# Nanobody edits against a Rap1a immunity protein domain

The target is a Rap1a immunity protein domain-containing protein from Aestuariivirga litoralis, possibly just one domain of it.

Target sequence: MSQSGVMTGADLLDICQPQTIDPVYRLKLSECTGYIIGVSDTFDCKNKALGFNWDSARFNNQQKLVATVIEWMHFHPNYLHYQASGLVASALAGTYPCPSSIAGQ

Starting nanobody, numbered sequentially rather than by an antibody scheme: QVQLVESGGGLVQAGGSLRLSCAASGRTSDIISMGWFRQAPGKEREFVAVVRLRVDNTDYAHSVKGRFTISRDNAKNTVYLQMNSLKPEDTAVYYCAVLLRLGGLNMKLYWGQGTQVTVSS

Structure prediction before any mutation:
């Protein structure tokens, strides 16, 4: 864990990619999934906070959602030292943007 | 393992255009994302653009949005970066990158050798 007692993006990425021979393999995957799904449940297009929102209607399964966040983190290595919750939010907002706020114009 | 072959770099005047390509071979059925990074001298390698094969979308670094377009040819496992309205700040070695799913949630990013893009003013 980071010095602040909160998980960094690098910590989360490491938990999400355990070796199959790791004796706590399943616990790490459950922690990974729980963390990402927990963040994904906090905001949607109607309930924005901390400047983030995302279109949860585009989620089609938990495994795909989790994999998408991991993909995003691999393509943003310079951000991995920041808090994991912010990175998950960034990945969701960037991958599943809300419908345009100017809809109906 | 996967092999990446990049092409298309070179010298171009500011305002000009270049098209980079990267062909992937080998373990290509496990590729889930293809994209580009760049590295200017003395700076960290930075994200430029990605196409995500599973959700079929694209994303760009803020500094290149509206000027660069990433695309792919699924039949050839090839990704392209169309770079328009080039600026001297775009000068860098451009690296092709592919993300392979190794099993479960395990993924690994593989890199090409890089191709130099130089934009003169």
């Amino acid at each position: 864990m980071s010095q602040s007692g909160v998980m960094t993006g690098a910590d989360l990425l490491d938990i999400c990619q355990p070796q199959t021979i790791d004796p706590v393999y399943r616990l790490k995957l459950s922690e990974c999934t729980g963390y990402i799904i927990g963040v994904s449940d906090t905001f949607d297009c109607k309930n924005k906070a901390l400047g983030f929102n995302w279109d949860s209607a585009r989620f089609n399964n938990q495994q795909k959602l989790v994999a998408t966040v991991i993909e995003w983190m691999h393509f943003h290595p310079n951000y991995l030292h920041y808090q994991a919750s912010g990175l998950v939010a960034s990945a969701l907002a960037g991958t599943y943007p809300c419908p345009s706020s100017i809809a109906g114009q | 393992q996967v092999q990446l072959v990049e092409s298309g770099g070179g010298l171009v005047q500011a305002g000009g255009s270049l098209r980079l390509s990267c062909a992937a071979s080998g373990r290509t059925s496990d590729i889930i994302s293809m994209g580009w990074f760049r590295q200017a001298p003395g700076k960290e390698r930075e994200f430029v653009a990605v196409v995500r094969l599973r959700v079929d979308n694209t994303d760009y670094a803020h500094s290149v949005k509206g000027r660069f377009t990433i695309s792919r040819d699924n039949a050839k496992n090839t990704v392209y970066l169309q770079m328009n309205s080039l600026k001297p700040e775009d000068t860098a070695v451009y690296y092709c990158a592919v993300l392979l799913r190794l099993g479960g949630l395990n993924m690994k990013l593989y890199w090409g050798q890089g191709t130099q893009v130089t934009v003169s003013s």

All structures and binding outcomes described here were computed, not measured.

## I32L

The first candidate changed I32 in CDR1, which only grazed target E71. Predicted binding was essentially unchanged, and the starting design remained the running best. Leucine rested more fully against E71. Elsewhere, binder R52 gained a hydrogen bond to target T95 and binder R54 lost its backbone hydrogen bond to target K64, shifts that may have offset each other.

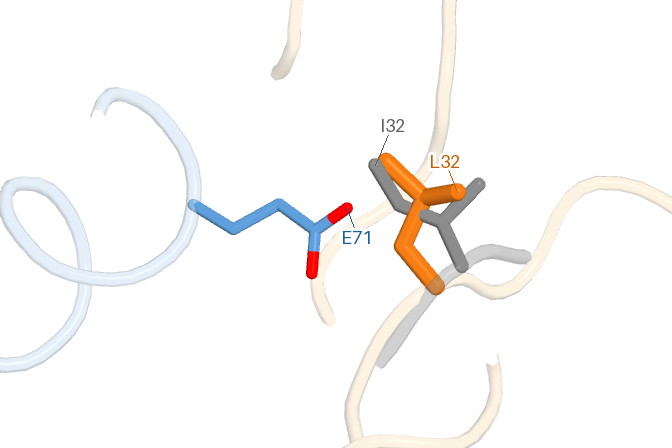
I32L beside target E71, with the old side chain in gray, the new one in orange and target residues in blue. Only one of the repeated predictions is pictured each time, with dashes for its possible hydrogen bonds; a bond that most other predictions lack is treated as absent in the text.

## R52Y + V55I

Both edits were in CDR2, where R52 had only marginal contact with target E71, W72 and T95, and V55 lay against T95. The pair came out ahead in the prediction and became the running best. Y52 packed against all three residues that arginine had skimmed. I55 kept T95, reached target K64 and made a backbone hydrogen bond to target R58. The ring and the larger aliphatic side chain probably fitted this surface more closely, though neither was tested alone.

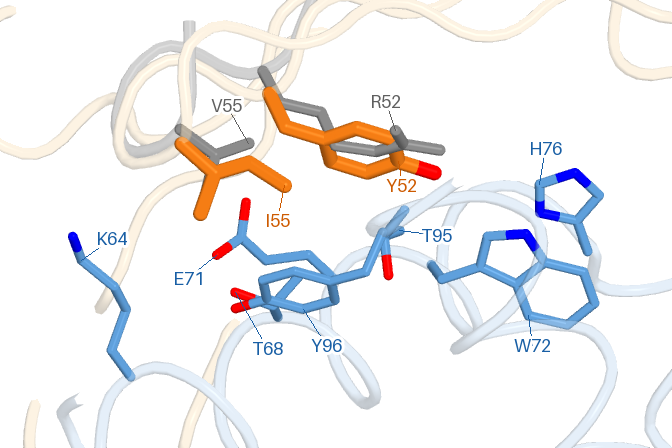
R52Y and V55I among target K64, T68, E71, W72, H76, T95 and Y96.

## S33I + L99Y + L105V

S33 in CDR1 hydrogen-bonded to target E71 and touched F75. In CDR3, L99 sat against target E71, H74 and F75, and L105 against V66, A67 and I70. Predicted binding was much weaker, and the edits were dropped. No reliable pose emerged. Loss of the serine hydroxyl, crowding at 99 or reduced reach at 105 could each have contributed.

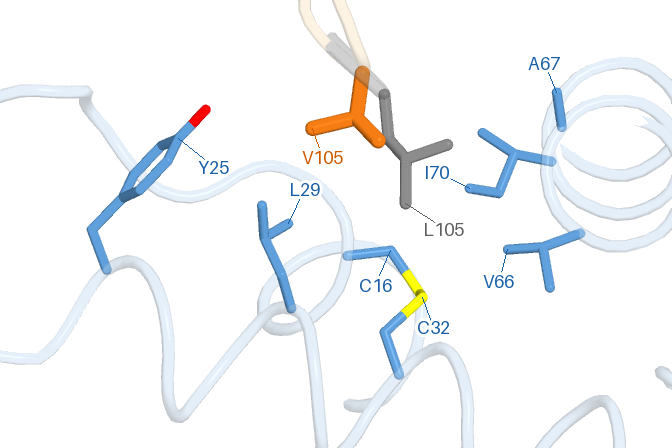
L105V overlaid on the earlier design's pose, near target C16, L29, C32, V66, A67 and I70.

## N57Q

N57 in CDR2 formed a hydrogen bond to the backbone of target T95. With glutamine the nanobody was a better predicted binder, and it took over as the running best. Q57 hydrogen-bonded to target R58 instead and lay against T95 and P97, while binder D59 picked up target G94. The extra methylene apparently let the amide reach a new partner while covering more surface.

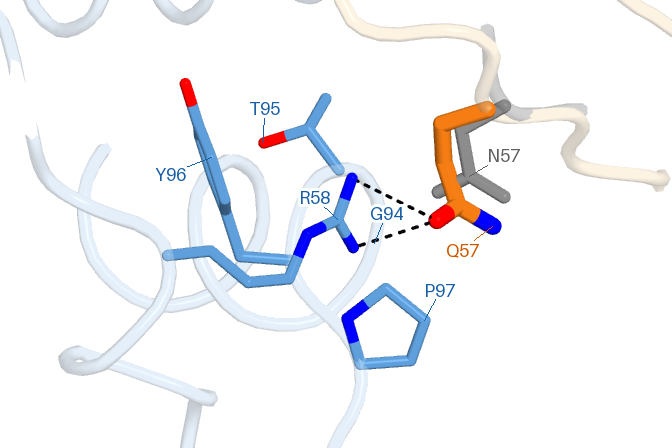
N57Q with target R58, G94, T95, Y96 and P97.

## Y52E + R54Y + L109V

In the running best, Y52 covered target E71, W72 and T95, its CDR2 neighbor R54 formed a salt bridge with E71, and L109 in CDR3 touched target H74 and F75. The combination was expected to hurt and was set aside. The nanobody bound in a different modelled pose, with E52 hydrogen-bonded to target H76, Y54 against P97 and I102, and V109 on F75 alone. An acid replacing the ring near target E71 may have disfavored the earlier arrangement.

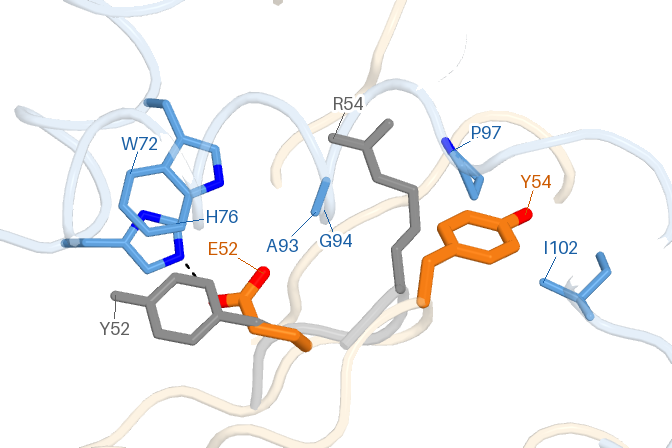
Y52E and R54Y, with the old binder overlaid on the new pose, near target W72, H76, G94, P97 and I102.

## I32R + L99R

I32 now rested on target E71, and L99 on E71, H74 and F75. The double arginine candidate fell far behind in the prediction and was discarded. It had no trustworthy pose to inspect. Although arginine could in principle pair with E71, two long charged side chains may have been too much to bury there.

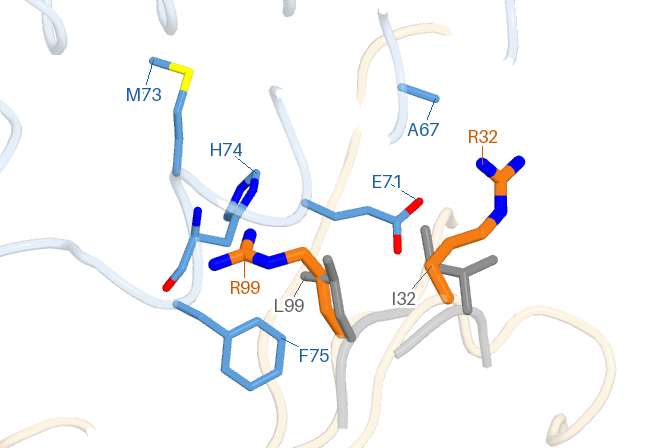
I32R and L99R overlaid on the earlier design's pose, near target A67, E71, H74 and F75.

## A97L

A97, at the base of CDR3, lay just within reach of target F75. Leucine was predicted to be tolerated without benefit, so alanine stayed. The larger side chain still only brushed F75, suggesting that its bulk added little to the interface.

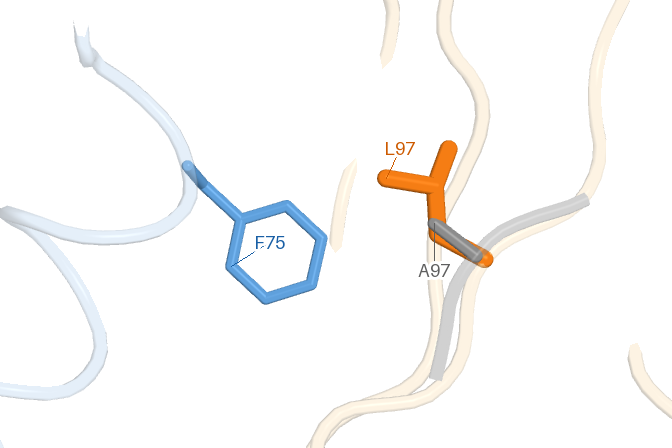
A97L next to target F75.

## R54I + N106Y

R54 held the salt bridge to target E71, while N106 in CDR3 touched target Q17 and hydrogen-bonded to the backbone of P18. Predicted binding hardly moved, and the running best stood. I54 leaned on target K64 and Y106 on Q17, with both polar links gone. Either those links mattered little or the new packing made up for them.

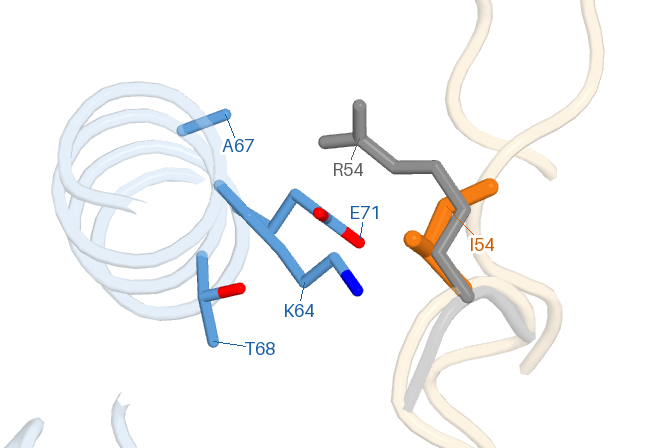
R54I among target K64, A67, T68 and E71.

## I32L + L99T + L105Y

This candidate altered I32 on target E71, L99 on E71, H74 and F75, and L105 on V66, A67 and I70. Together the edits were predicted to be advantageous, and all three entered the running best.

L32 stayed on E71, the smaller T99 kept H74 and F75, and Y105 added target Q63 to leucine's contacts. Binder A97 settled against F75, while binder S33 lost F75 and L109 lost H74. Since I32L had been neutral earlier, the gain more likely came from CDR3, through broader coverage at 105, less crowding at 99, or both.

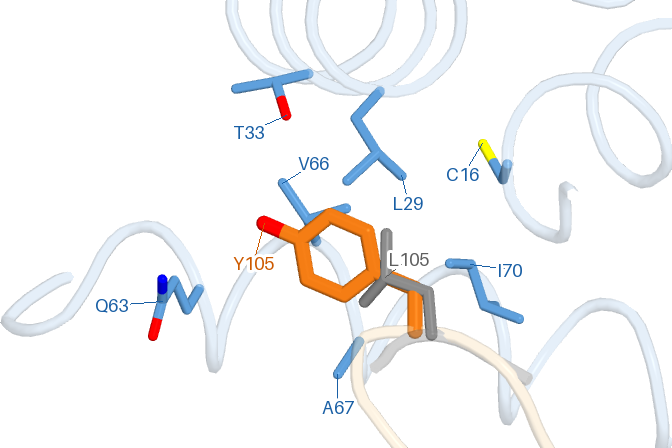
L105Y near target C16, L29, Q63, V66, A67 and I70.

## S33N + D59P + Y105F

S33 supplied a hydrogen bond to target E71, D59 in CDR2 touched target G94, and Y105 spanned Q63, V66, A67 and I70. The result was a far poorer predicted binder and was not kept. Its placement was too uncertain to read contacts from. Asparagine may have fitted badly in serine's space, or proline may have distorted the CDR2 backbone.

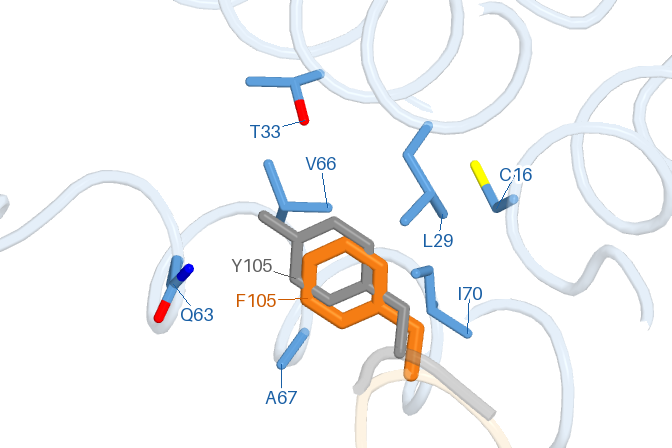
Y105F near target L29, T33, Q63, V66, A67 and I70.

## Y52F + R54T + I55L

Within CDR2, Y52 lay on target E71, W72 and T95, and R54 touched K64 and paired with E71. I55 contacted target K64, T95 and Y96, with a backbone hydrogen bond to R58. Predicted binding was weaker, leaving the running best in place.

F52 kept tyrosine's contacts and T54 kept only K64. L55 shifted to target T68, T95 and Y96, losing K64 and the R58 bond. The salt bridge had been given up before without a net cost, so the altered shape at 55 is a plausible cause, though it was not isolated.

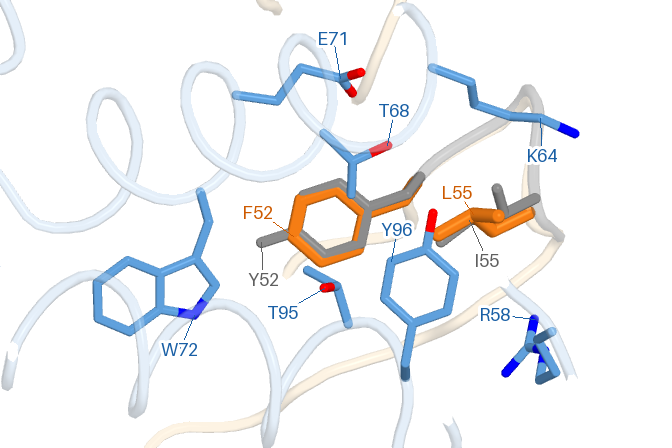
Y52F and I55L among target R58, K64, T68, E71, W72, T95 and Y96.

## L32R + I55S + A97S

L32 touched target E71, I55 linked R58, K64, T95 and Y96, and A97 met F75. This set was predicted to be severely damaging and was rejected. R32 and S97 kept their partners, but S55 had only a glancing contact with K64. Binder Q57 lost target P97, and binder M107 lost its packing on I70 and H74 despite a new backbone hydrogen bond to H74. The interface seems to have loosened at both CDR2 and CDR3.

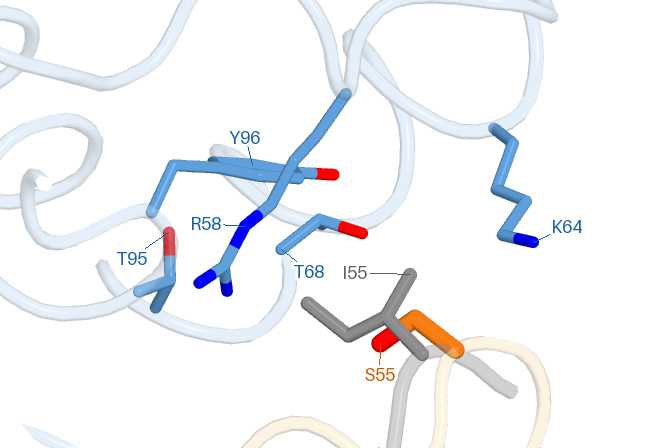
I55S with target R58, K64, T68, T95 and Y96.

## Y105F

Here the only edit was to Y105, which covered target Q63, V66, A67 and I70. The candidate came out about level in the prediction, and tyrosine was retained. Phenylalanine touched the same residues, implying that the ring mattered more than the hydroxyl. The earlier failure of S33N + D59P + Y105F therefore probably arose at 33 or 59.

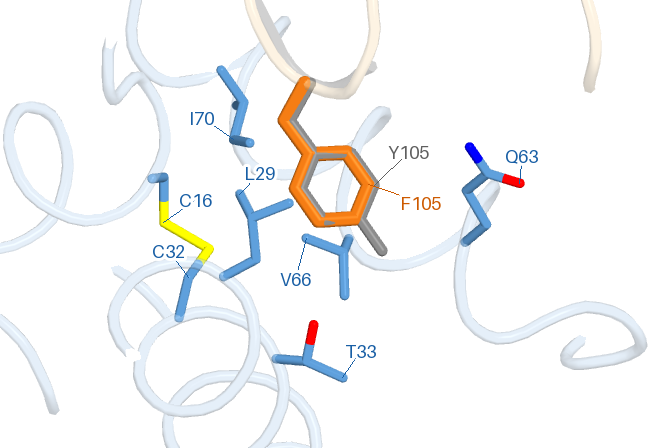
Y105F near target C16, L29, Q63, V66 and I70.

## Y105R + M107Y

Alongside Y105 on target Q63, V66, A67 and I70, M107 in CDR3 lay across A67, I70, E71 and H74, its backbone hydrogen-bonded to Q17. Replacing both was expected to hurt badly, and neither edit was carried forward. No dependable pose was found. A charge on this largely nonpolar patch, or a rigid ring in place of flexible methionine, could have been responsible.

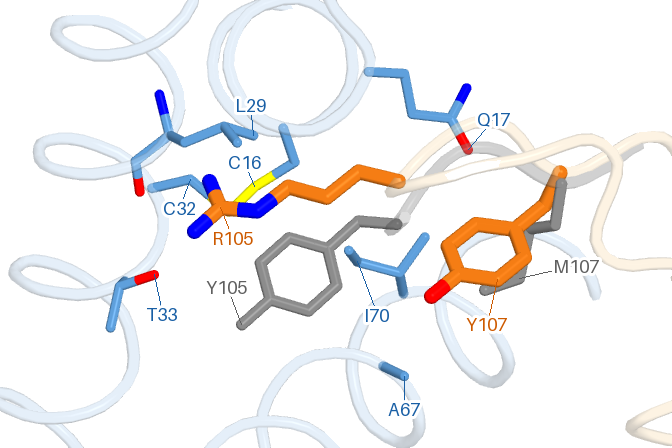
Y105R and M107Y overlaid on the earlier design's pose, near target Q17, L29, A67 and I70.

## V50E

V50 in CDR2 was one of several binder residues around target F75. Glutamate left predicted binding far weaker, so valine stayed. The complex could not be modelled with confidence. The likely problem was a negative charge buried against an aromatic ring, close to the acidic target E71.

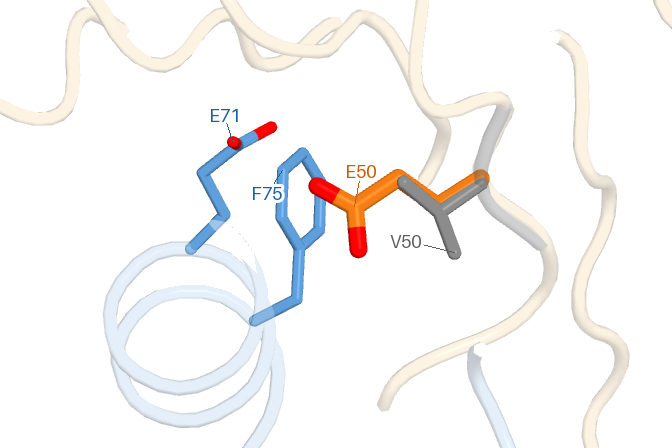
V50E overlaid on the earlier design's pose, beside target E71 and F75.

## I55S

I55 packed against target K64, T95 and Y96 and bonded through its backbone to R58. On its own, serine put the candidate well behind in the prediction, and it was not adopted. S55 only skimmed R58, and binder Q57 also lost its hydrogen bond to that residue. Isoleucine probably both filled this site and held the loop in position, so its loss could explain much of the drop with L32R + I55S + A97S.

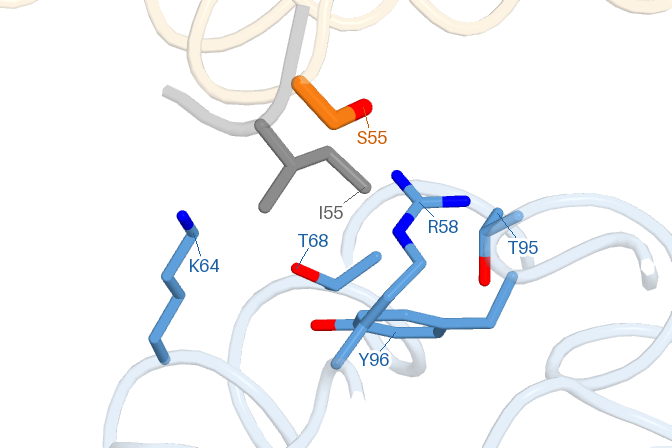
I55S among target R58, K64, T68, T95 and Y96.

## The final design and what the target favors

The best design overall came from the I32L + L99T + L105Y candidate and also carried R52Y, V55I and N57Q. It was a far better predicted binder than the start, with a confidently modelled interface.

Final sequence: QVQLVESGGGLVQAGGSLRLSCAASGRTSDILSMGWFRQAPGKEREFVAVVYLRIDQTDYAHSVKGRFTISRDNAKNTVYLQMNSLKPEDTAVYYCAVTLRLGGYNMKLYWGQGTQVTVSS

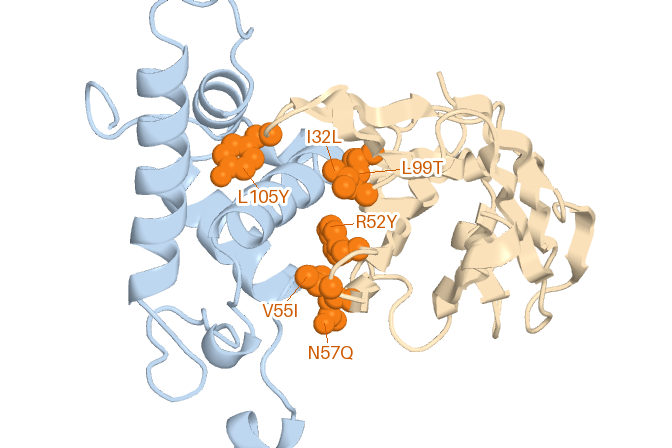
The final complex, with the target in pale blue, the binder in pale orange and side chains that differ from the start as orange spheres.

The predictions favor a mostly nonpolar surround for target F75, supplied by framework F37 and F47 with V50, A97, T99 and L109. Across target V66, A67 and I70 they favor an aromatic ring at binder 105, either tyrosine or phenylalanine, with M107 beside it. In CDR2 they favor a ring at 52 against target E71, W72 and T95, isoleucine at 55, and glutamine at 57 reaching target R58. Binder S33 hydrogen-bonds to E71 and seems worth keeping, whereas 54 and 106 appear more forgiving.

The clearest things the predictions warn against are an acid at 50 and shrinking 55 to serine. Evidence from combined edits also counts, less firmly, against larger residues at 33, bulky ones at 99 and 107, proline at 59, and charges at 32, 52 or 105.